Mutating an antibody Fv against stage VI sporulation protein F

The surface this binder covers is a largely helical patch, where aliphatic and aromatic side chains lie among lysines and arginines. It belongs to stage VI sporulation protein F from Paenibacillaceae, and the sequence used may be a single domain of that protein.

Target: MRYVEYGISPELVQAVKERLKDPGLREQVKAMLQGVTKEHLQHPAAIRQLIASVSYVIDIAIDEQQTASITQFVLDQKIDPNNMFHLIKLWGMFR

Starting Fv: VH: QVQLQESGPGLVKPSETLSLTCAVSGYSVDDAYAWGWIRQPPGKGLEWIGSIVLLGFTYYNPSLKSRVTISVDTSKNQFSLKLSSVTAADTAVYYCAGMLEDRLALDNWGQGTLVTVSS VL: QSVLTQPPSVSAAPGQKVTISCSGSSSNSGDMIISWYQQLPGTAPKLLIYDNNKRPSGIPDRFSGSKSGTSATLGITGLQTGDEADYYCGTPGSDNTIVFGGGTKLEIK

Folding the sequences together gives this model.
Amino acid sequence: MRYVEYGISPELVQAVKERLKDPGLREQVKAMLQGVTKEHLQHPAAIRQLIASVSYVIDIAIDEQQTASITQFVLDQKIDPNNMFHLIKLWGMFR
Amino acid sequence: QVQLQESGPGLVKPSETLSLTCAVSGYSVDDAYAWGWIRQPPGKGLEWIGSIVLLGFTYYNPSLKSRVTISVDTSKNQFSLKLSSVTAADTAVYYCAGMLEDRLALDNWGQGTLVTVSS
Amino acid sequence: QSVLTQPPSVSAAPGQKVTISCSGSSSNSGDMIISWYQQLPGTAPKLLIYDNNKRPSGIPDRFSGSKSGTSATLGITGLQTGDEADYYCGTPGSDNTIVFGGGTKLEIK
């Protein structure tokens, strides 16, 4: 299922991609994500906290509707953030 | 047309660092699912060295992990391999390759470059 | 760590068919996703088959793939002298690796 079907804004996705072209921001977000576990990504509160943290670092506001949509998307994908192939699949969903 | 082209020294002295660059043309290096390095000792099979994926996360062959660094330079549309402390066992043809489609497979390959480790 | 085992060589005459096997040893049978690569003499590998049985655009349908359990098979029909090459299977391995089989040399006699 594509991210648009969850109500996630293509404009938001594009804005995030543009910010992450900056090597400094990319490295900060990478460092933040390196501590995230599969278990974190199965708890809505942990996912919401992560969204807020990323939103702050890249200086892009993410409203409540978008936060809820992203949270449900992440829950449904059952992502293991330490699995290279899960990350490859996740990247493909946002292309 | 997407093209991948390896470049770097063809001869490296033992204990030094092997350094290769893959130039990507006709495709943005940031758009791929993954970039990888694969090597093939003369007359032998393919060995995956490592890959770089989303946000620059890297994954390396455990047998090489402590000696390998893979990185991306988006400003030059390139990605690179460094393999430290080389020995004669590291003599091989080195290929860069990409996963450009959602196929969980390396669908684009460079032509390969022979690197010889010799005094 | 996963291991993919292939026969060292196979041979057949022009116009005939051949199969090349690829067996996994450490993966659950239902989880294996196999790709196949052709390496013509002196050239880089080229993707022939992905997702066990799918062909990229430009690969003729005389190349086919299948998977049953922990075993995958590349089939080549209507063999041509230009098919003489090394063939490798590859798969996502355990522990965030990519694994290749040892390769199979196809000789056309």

Every structure here is predicted, and every binding outcome is inferred from such structures, not measured. The prefixes H: and L: mark the binder's heavy and light chains, and target residues carry no prefix. Numbering runs sequentially along each chain, not by an antibody scheme. Each trial is made from and compared with the running best, initially the starting Fv.

1. H:Asp30Leu replaces a CDR-H1 aspartate that forms a salt bridge with Arg26. With this mutation, predicted binding improves, and the variant becomes the running best. The leucine lies against Lys21 and Arg26, and the H:Asp31 backbone gains a hydrogen bond to Trp91. Lysine and arginine have long hydrocarbon stems, and covering them may be worth more here than pairing charges.

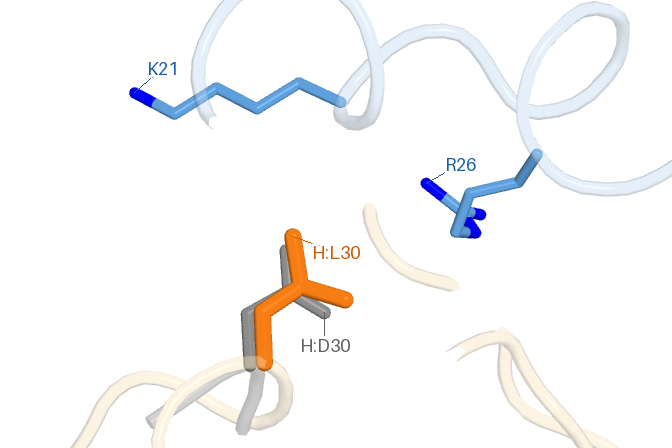
H:Asp30Leu is shown with the old side chain in gray, the new one in orange, and the target's Lys21 and Arg26 in blue. These views use one predicted model apiece and draw its polar contacts as dashes; some don't hold up in repeat predictions, and the text doesn't count them.

2. H:Tyr33Val/H:Leu54Pro changes a CDR-H1 tyrosine touching Ile88, Trp91, Gly92 and Arg95, and a CDR-H2 leucine touching Trp91. In this variant, the binder's modelled hold is stronger, and both mutations are carried forward. Valine retains Ile88 and Trp91, and proline retains Trp91. H:Ala34 now meets Ile88, H:Leu104 meets Phe85, and H:Thr74 hydrogen-bonds to Arg26, while CDR-H1 loses hydrogen bonds to Trp91 and Arg95. Smaller residues may let neighbouring loops settle closer, but neither mutation can be credited alone.

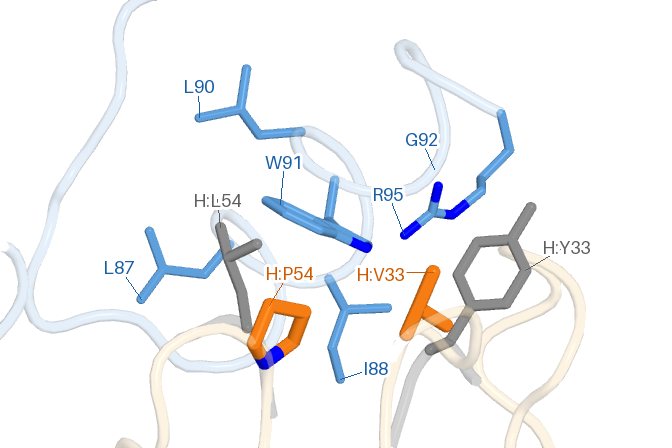
H:Tyr33Val/H:Leu54Pro is shown with target residues including Ile88, Trp91, Gly92 and Arg95.

3. H:Glu101Asp shortens a CDR-H3 residue with no consistent target contact. By prediction, it probably makes no difference to binding, and the running best stands. The aspartate only grazes Arg95, and H:Asp102 gains contact with Lys89. The position seems too peripheral for this change to matter.

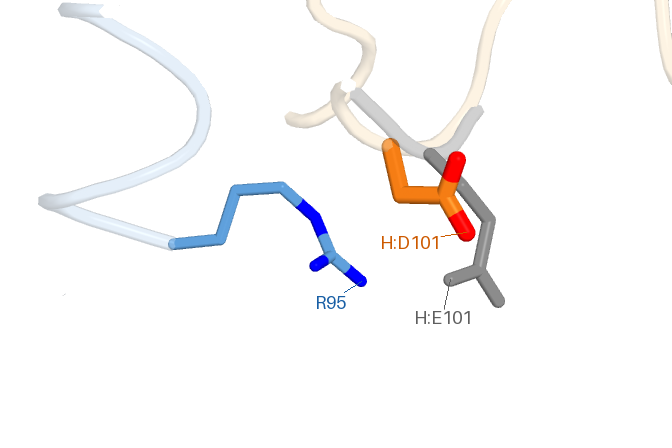
H:Glu101Asp is shown with the target's Arg95.

4. H:Val53Ile enlarges a CDR-H2 residue resting on Met84 and Ile88. Here computed binding improves, giving a new running best. Isoleucine keeps both contacts and reaches Leu87, while H:Val33 gains Arg95 and H:Leu55 gains Leu20. The extra carbon likely fills spare hydrophobic space.

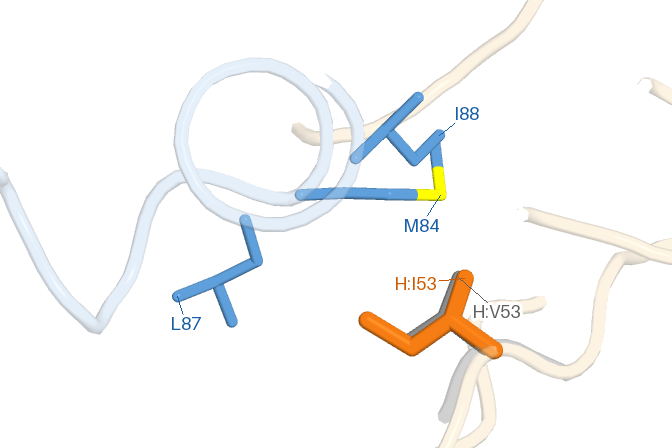
H:Val53Ile is shown with the target's Met84, Leu87 and Ile88.

5. H:Tyr27Arg/H:Gly56Tyr alters a CDR-H1 tyrosine that hydrogen-bonds to Arg95 in the running best, and a CDR-H2 glycine whose backbone bonds to Lys30. In this variant, the predicted hold is much weaker, and the pair is dropped. The arginine sits near the likewise positive Arg95. The new tyrosine keeps the backbone bond and meets Arg26 and Glu27, while H:Leu55 loses Trp91. Repulsion, added bulk or both could be responsible.

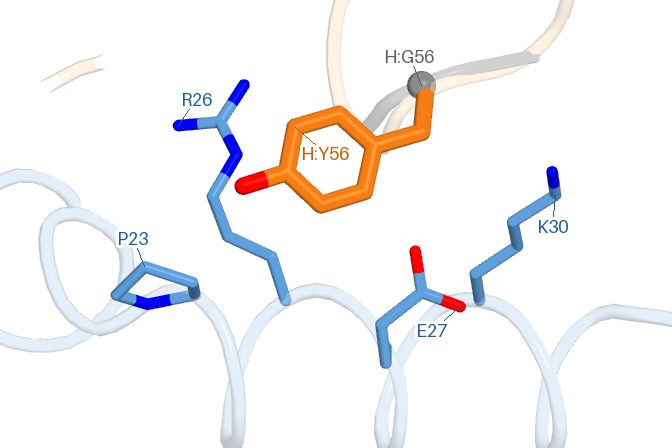
The H:Gly56Tyr mutation of this pair is shown with the target's Pro23, Arg26, Glu27 and Lys30.

6. H:Gly56Thr replaces the same glycine, backbone-bonded to Lys30. The models suggest that it greatly impairs binding, so glycine stays. Threonine preserves the bond and touches Trp91, but its neighbours rearrange: Trp91 trades H:Val33 for H:Ala32 and H:Ile53, H:Phe57 trades Gln34 for Leu87, and H:Asp102 loses Gly92. Branching next to the backbone may force a less favorable pose.

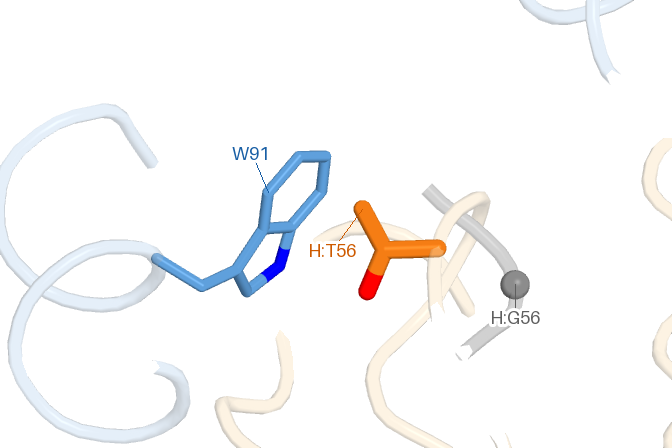
H:Gly56Thr is shown with the target's Trp91, the old binder overlaid on the new pose.

7. H:Leu55Asp puts a charge where a CDR-H2 leucine contacts Leu20, Arg26 and Trp91. Predicted binding suffers severely, and the mutation is discarded. Aspartate forms salt bridges with Arg26 and Lys30 but lies near the negative Glu27. H:Gly56 and H:Phe57 lose Lys30, and H:Leu30 loses Lys21. The new ion pairs apparently cannot repay the lost hydrophobic packing.

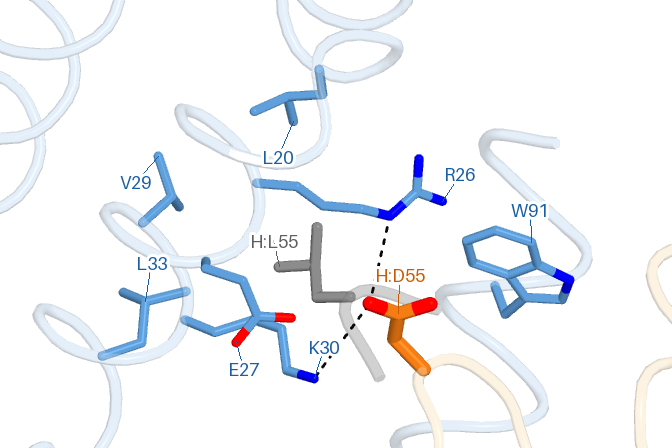
H:Leu55Asp is shown with target residues including Leu20, Arg26, Glu27, Lys30 and Trp91.

8. H:Asp102Glu lengthens a CDR-H3 residue that forms a salt bridge with Lys89 and touches Gly92. The variant's modelled hold is essentially unchanged, and aspartate stays. Glutamate keeps only the Gly92 contact, suggesting that the salt bridge contributes little.

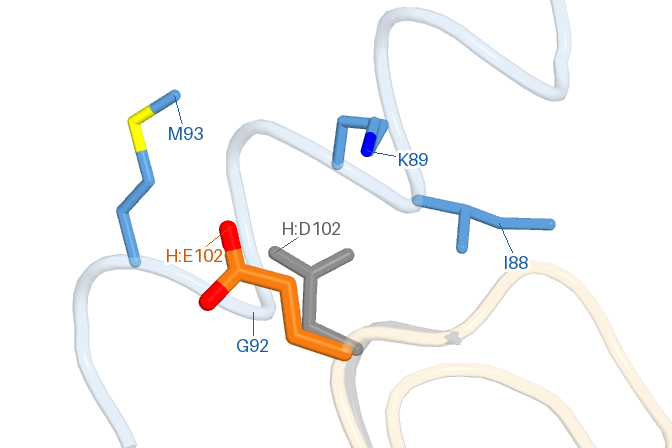
H:Asp102Glu is shown with the target's Ile88, Lys89, Gly92 and Met93.

9. H:Met99Ile exchanges a CDR-H3 methionine lying against Ile88. It is expected to make no real difference to binding and is not kept. Isoleucine still meets Ile88, though H:Leu104 loses Phe85. Either hydrophobic side chain seems adequate.

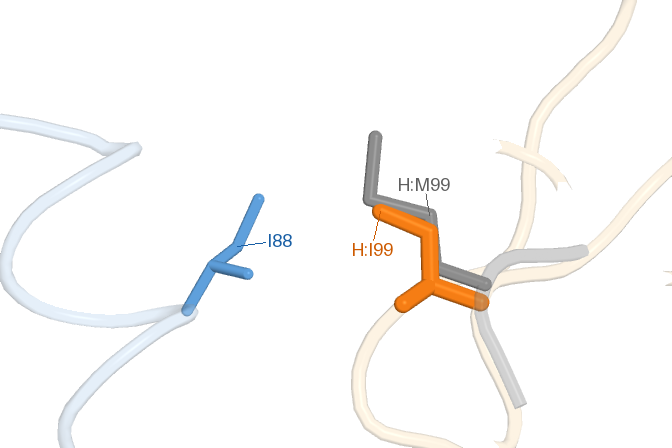
H:Met99Ile is shown with the target's Ile88.

10. H:Asp31Tyr replaces a CDR-H1 residue whose backbone hydrogen-bonds to Arg95. Computed binding is unaffected, and the running best stands. Tyrosine merely brushes Lys21 and Arg95, so its ring probably finds little surface to cover.

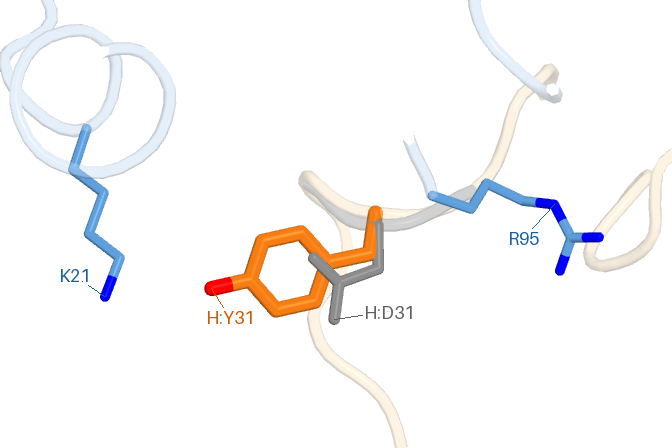
H:Asp31Tyr is shown with the target's Lys21 and Arg95.

11. H:Leu104Phe enlarges a CDR-H3 leucine touching Phe85, Ile88 and Lys89. In this variant, the predicted hold is about the same, so leucine remains. The ring meets Phe85 and Ile88 but not Lys89, and H:Ala34 loses Ile88. Extra bulk seems to buy no extra packing.

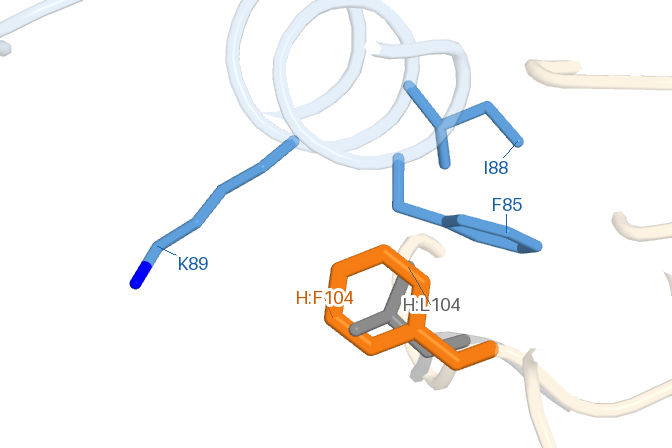
H:Leu104Phe is shown with the target's Phe85, Ile88 and Lys89.

12. H:Asp31Asn neutralizes the aspartate whose backbone bonds to Arg95. By prediction, it probably leaves binding as it was, and it is not adopted. Asparagine makes no lasting contact, which suggests that both the charge and the bond are dispensable.

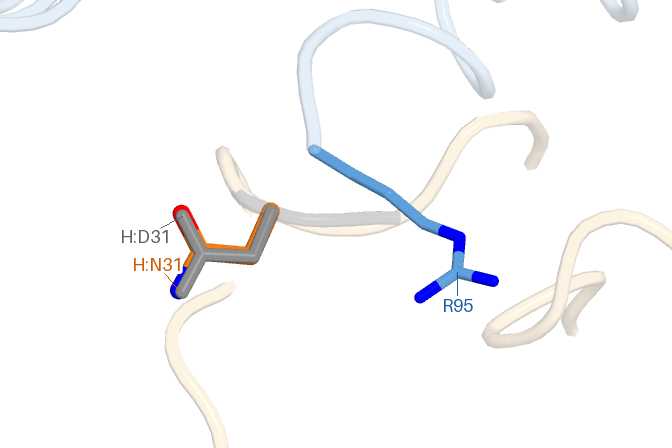
H:Asp31Asn is shown with the target's Arg95.

13. H:Leu55Phe places a ring where leucine meets Leu20, Arg26 and Trp91. Modelled binding is unaffected, and leucine stays. Phenylalanine keeps Leu20 and Trp91 and exchanges Arg26 for Val29 and Leu33, while H:Phe57 also reaches Leu33. Set beside the aspartate result, this implies that hydrophobicity matters more here than exact shape.

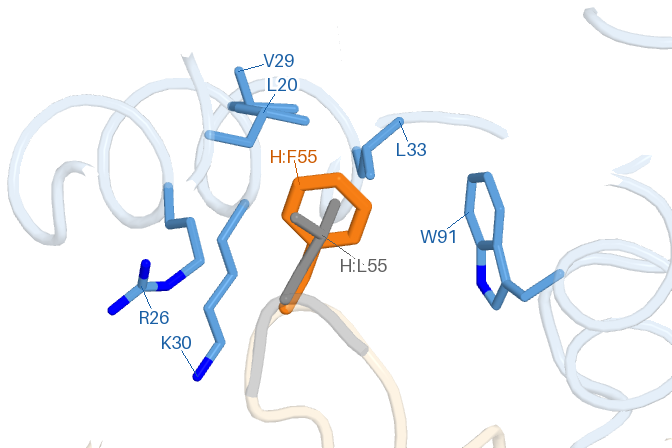
H:Leu55Phe is shown with target residues including Leu20, Arg26, Val29, Leu33 and Trp91.

14. H:Leu104Gln puts a polar residue where leucine contacts Phe85, Ile88 and Lys89. The variant's computed hold is about the same, and it is set aside. Glutamine only skims those residues, so close packing at this position appears optional.

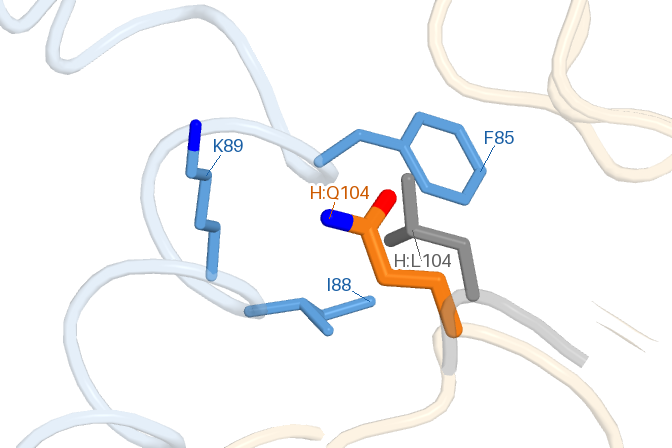
H:Leu104Gln is shown with the target's Phe85, Ile88 and Lys89.

15. H:Leu100Val shortens a CDR-H3 residue whose backbone hydrogen-bonds to Arg95. It is predicted to make no appreciable difference to binding and is not kept. The bond persists, presumably because it does not depend on the side chain.

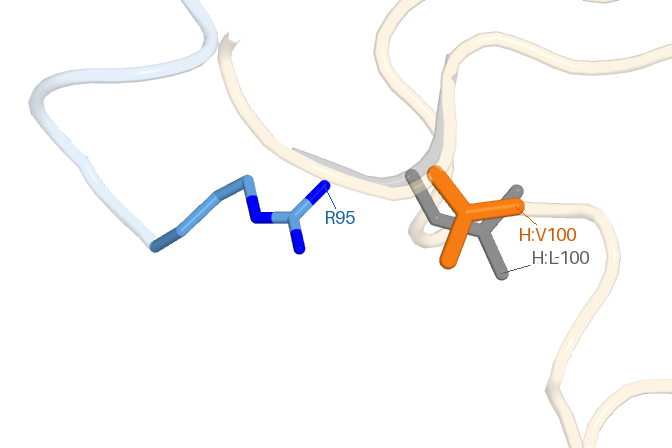
H:Leu100Val is shown with the target's Arg95.

16. H:Tyr59Arg replaces a CDR-H2 tyrosine resting on Met84. Predicted binding suffers greatly, and tyrosine is retained. Arginine still touches Met84 and adds a hydrogen bond to the Asn82 backbone, so the contacts do not explain the loss. A flexible, charged chain may cover methionine less well than a ring does.

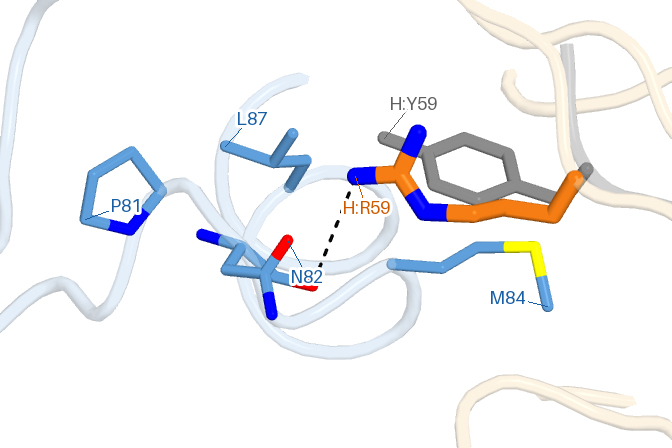
H:Tyr59Arg is shown with the target's Pro81, Asn82, Met84 and Leu87.

17. H:Gly56Glu adds an acidic side chain where the glycine backbone bonds to Lys30. In this variant, the modelled hold is essentially unchanged, and glycine stays. Glutamate keeps the bond and forms a salt bridge with Arg26, which may offset the cost of fitting a side chain here.

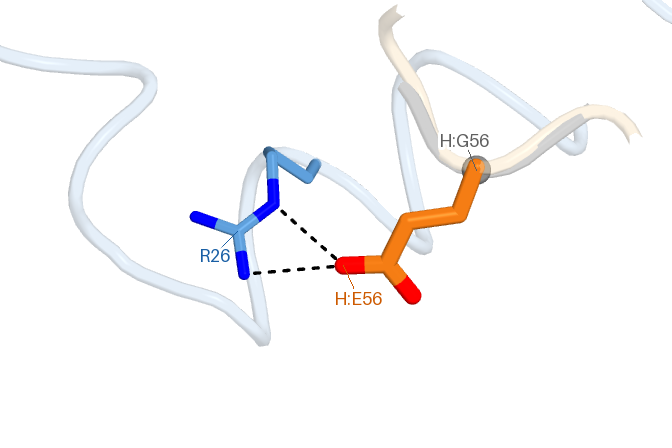
H:Gly56Glu is shown with the target's Arg26.

18. H:Gly56Tyr, now alone, replaces the glycine bonded to Lys30. The models suggest that it impairs binding, and it is dropped. Tyrosine keeps the bond and lies against Arg26 and Glu27, perhaps adding bulk without glutamate's compensating charge. The loss is smaller than in trial 5, implying that H:Tyr27Arg did additional harm there.

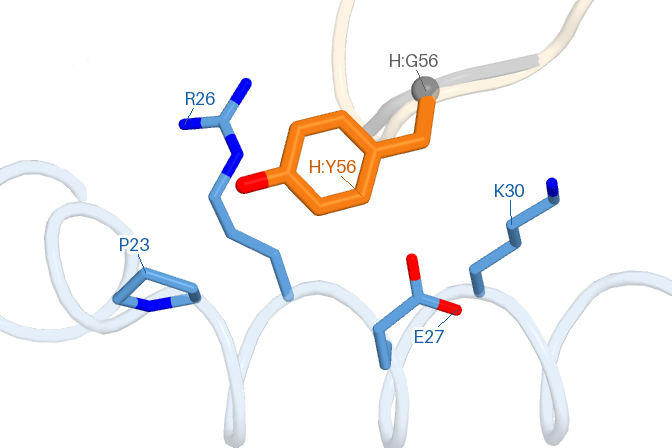
H:Gly56Tyr is shown with the target's Pro23, Arg26, Glu27 and Lys30.

The overall best is the design from trial 4, carrying H:Asp30Leu/H:Tyr33Val/H:Val53Ile/H:Leu54Pro. It is predicted to bind far better than the starting Fv, and its interface is modelled with confidence.

Best design: VH: QVQLQESGPGLVKPSETLSLTCAVSGYSVLDAVAWGWIRQPPGKGLEWIGSIIPLGFTYYNPSLKSRVTISVDTSKNQFSLKLSSVTAADTAVYYCAGMLEDRLALDNWGQGTLVTVSS VL: QSVLTQPPSVSAAPGQKVTISCSGSSSNSGDMIISWYQQLPGTAPKLLIYDNNKRPSGIPDRFSGSKSGTSATLGITGLQTGDEADYYCGTPGSDNTIVFGGGTKLEIK

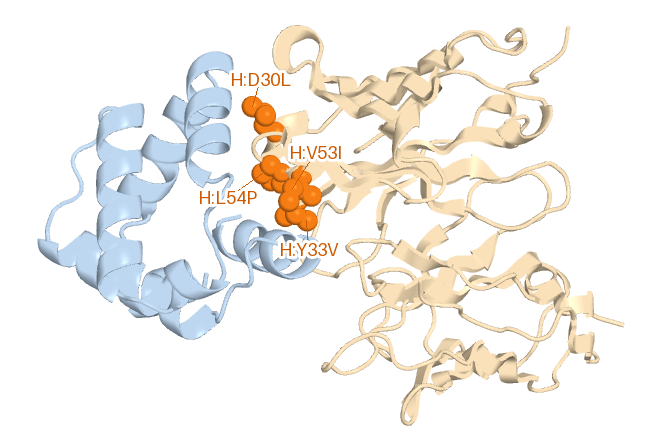
The whole final complex is shown with the target in pale blue, the binder in pale orange, and side chains that differ from the start as orange spheres.

Against this target, the predictions favor well-fitted hydrophobic side chains in CDR-H1 and CDR-H2. They prefer leucine at H:30 against the stems of Lys21 and Arg26, isoleucine at H:53 against Met84, Leu87 and Ile88, and the H:Val33 and H:Pro54 pair beside Trp91. They also favor leucine or phenylalanine at H:55, and keeping tyrosine at H:59 and probably at H:27. L:Pro92, L:Asn96 and L:Ile98 cover the stretch from Asn82 to Phe85, but their preferences are untested.

The mutations tried at H:31 and in CDR-H3 leave predicted binding about the same. The ones to avoid are aspartate at H:55, threonine or tyrosine at H:56 (where glycine or glutamate serves), arginine at H:59, and probably arginine at H:27, near Arg95. Although the site is rich in basic residues, no added salt bridge improves predicted binding, and the gains all accompany new nonpolar packing.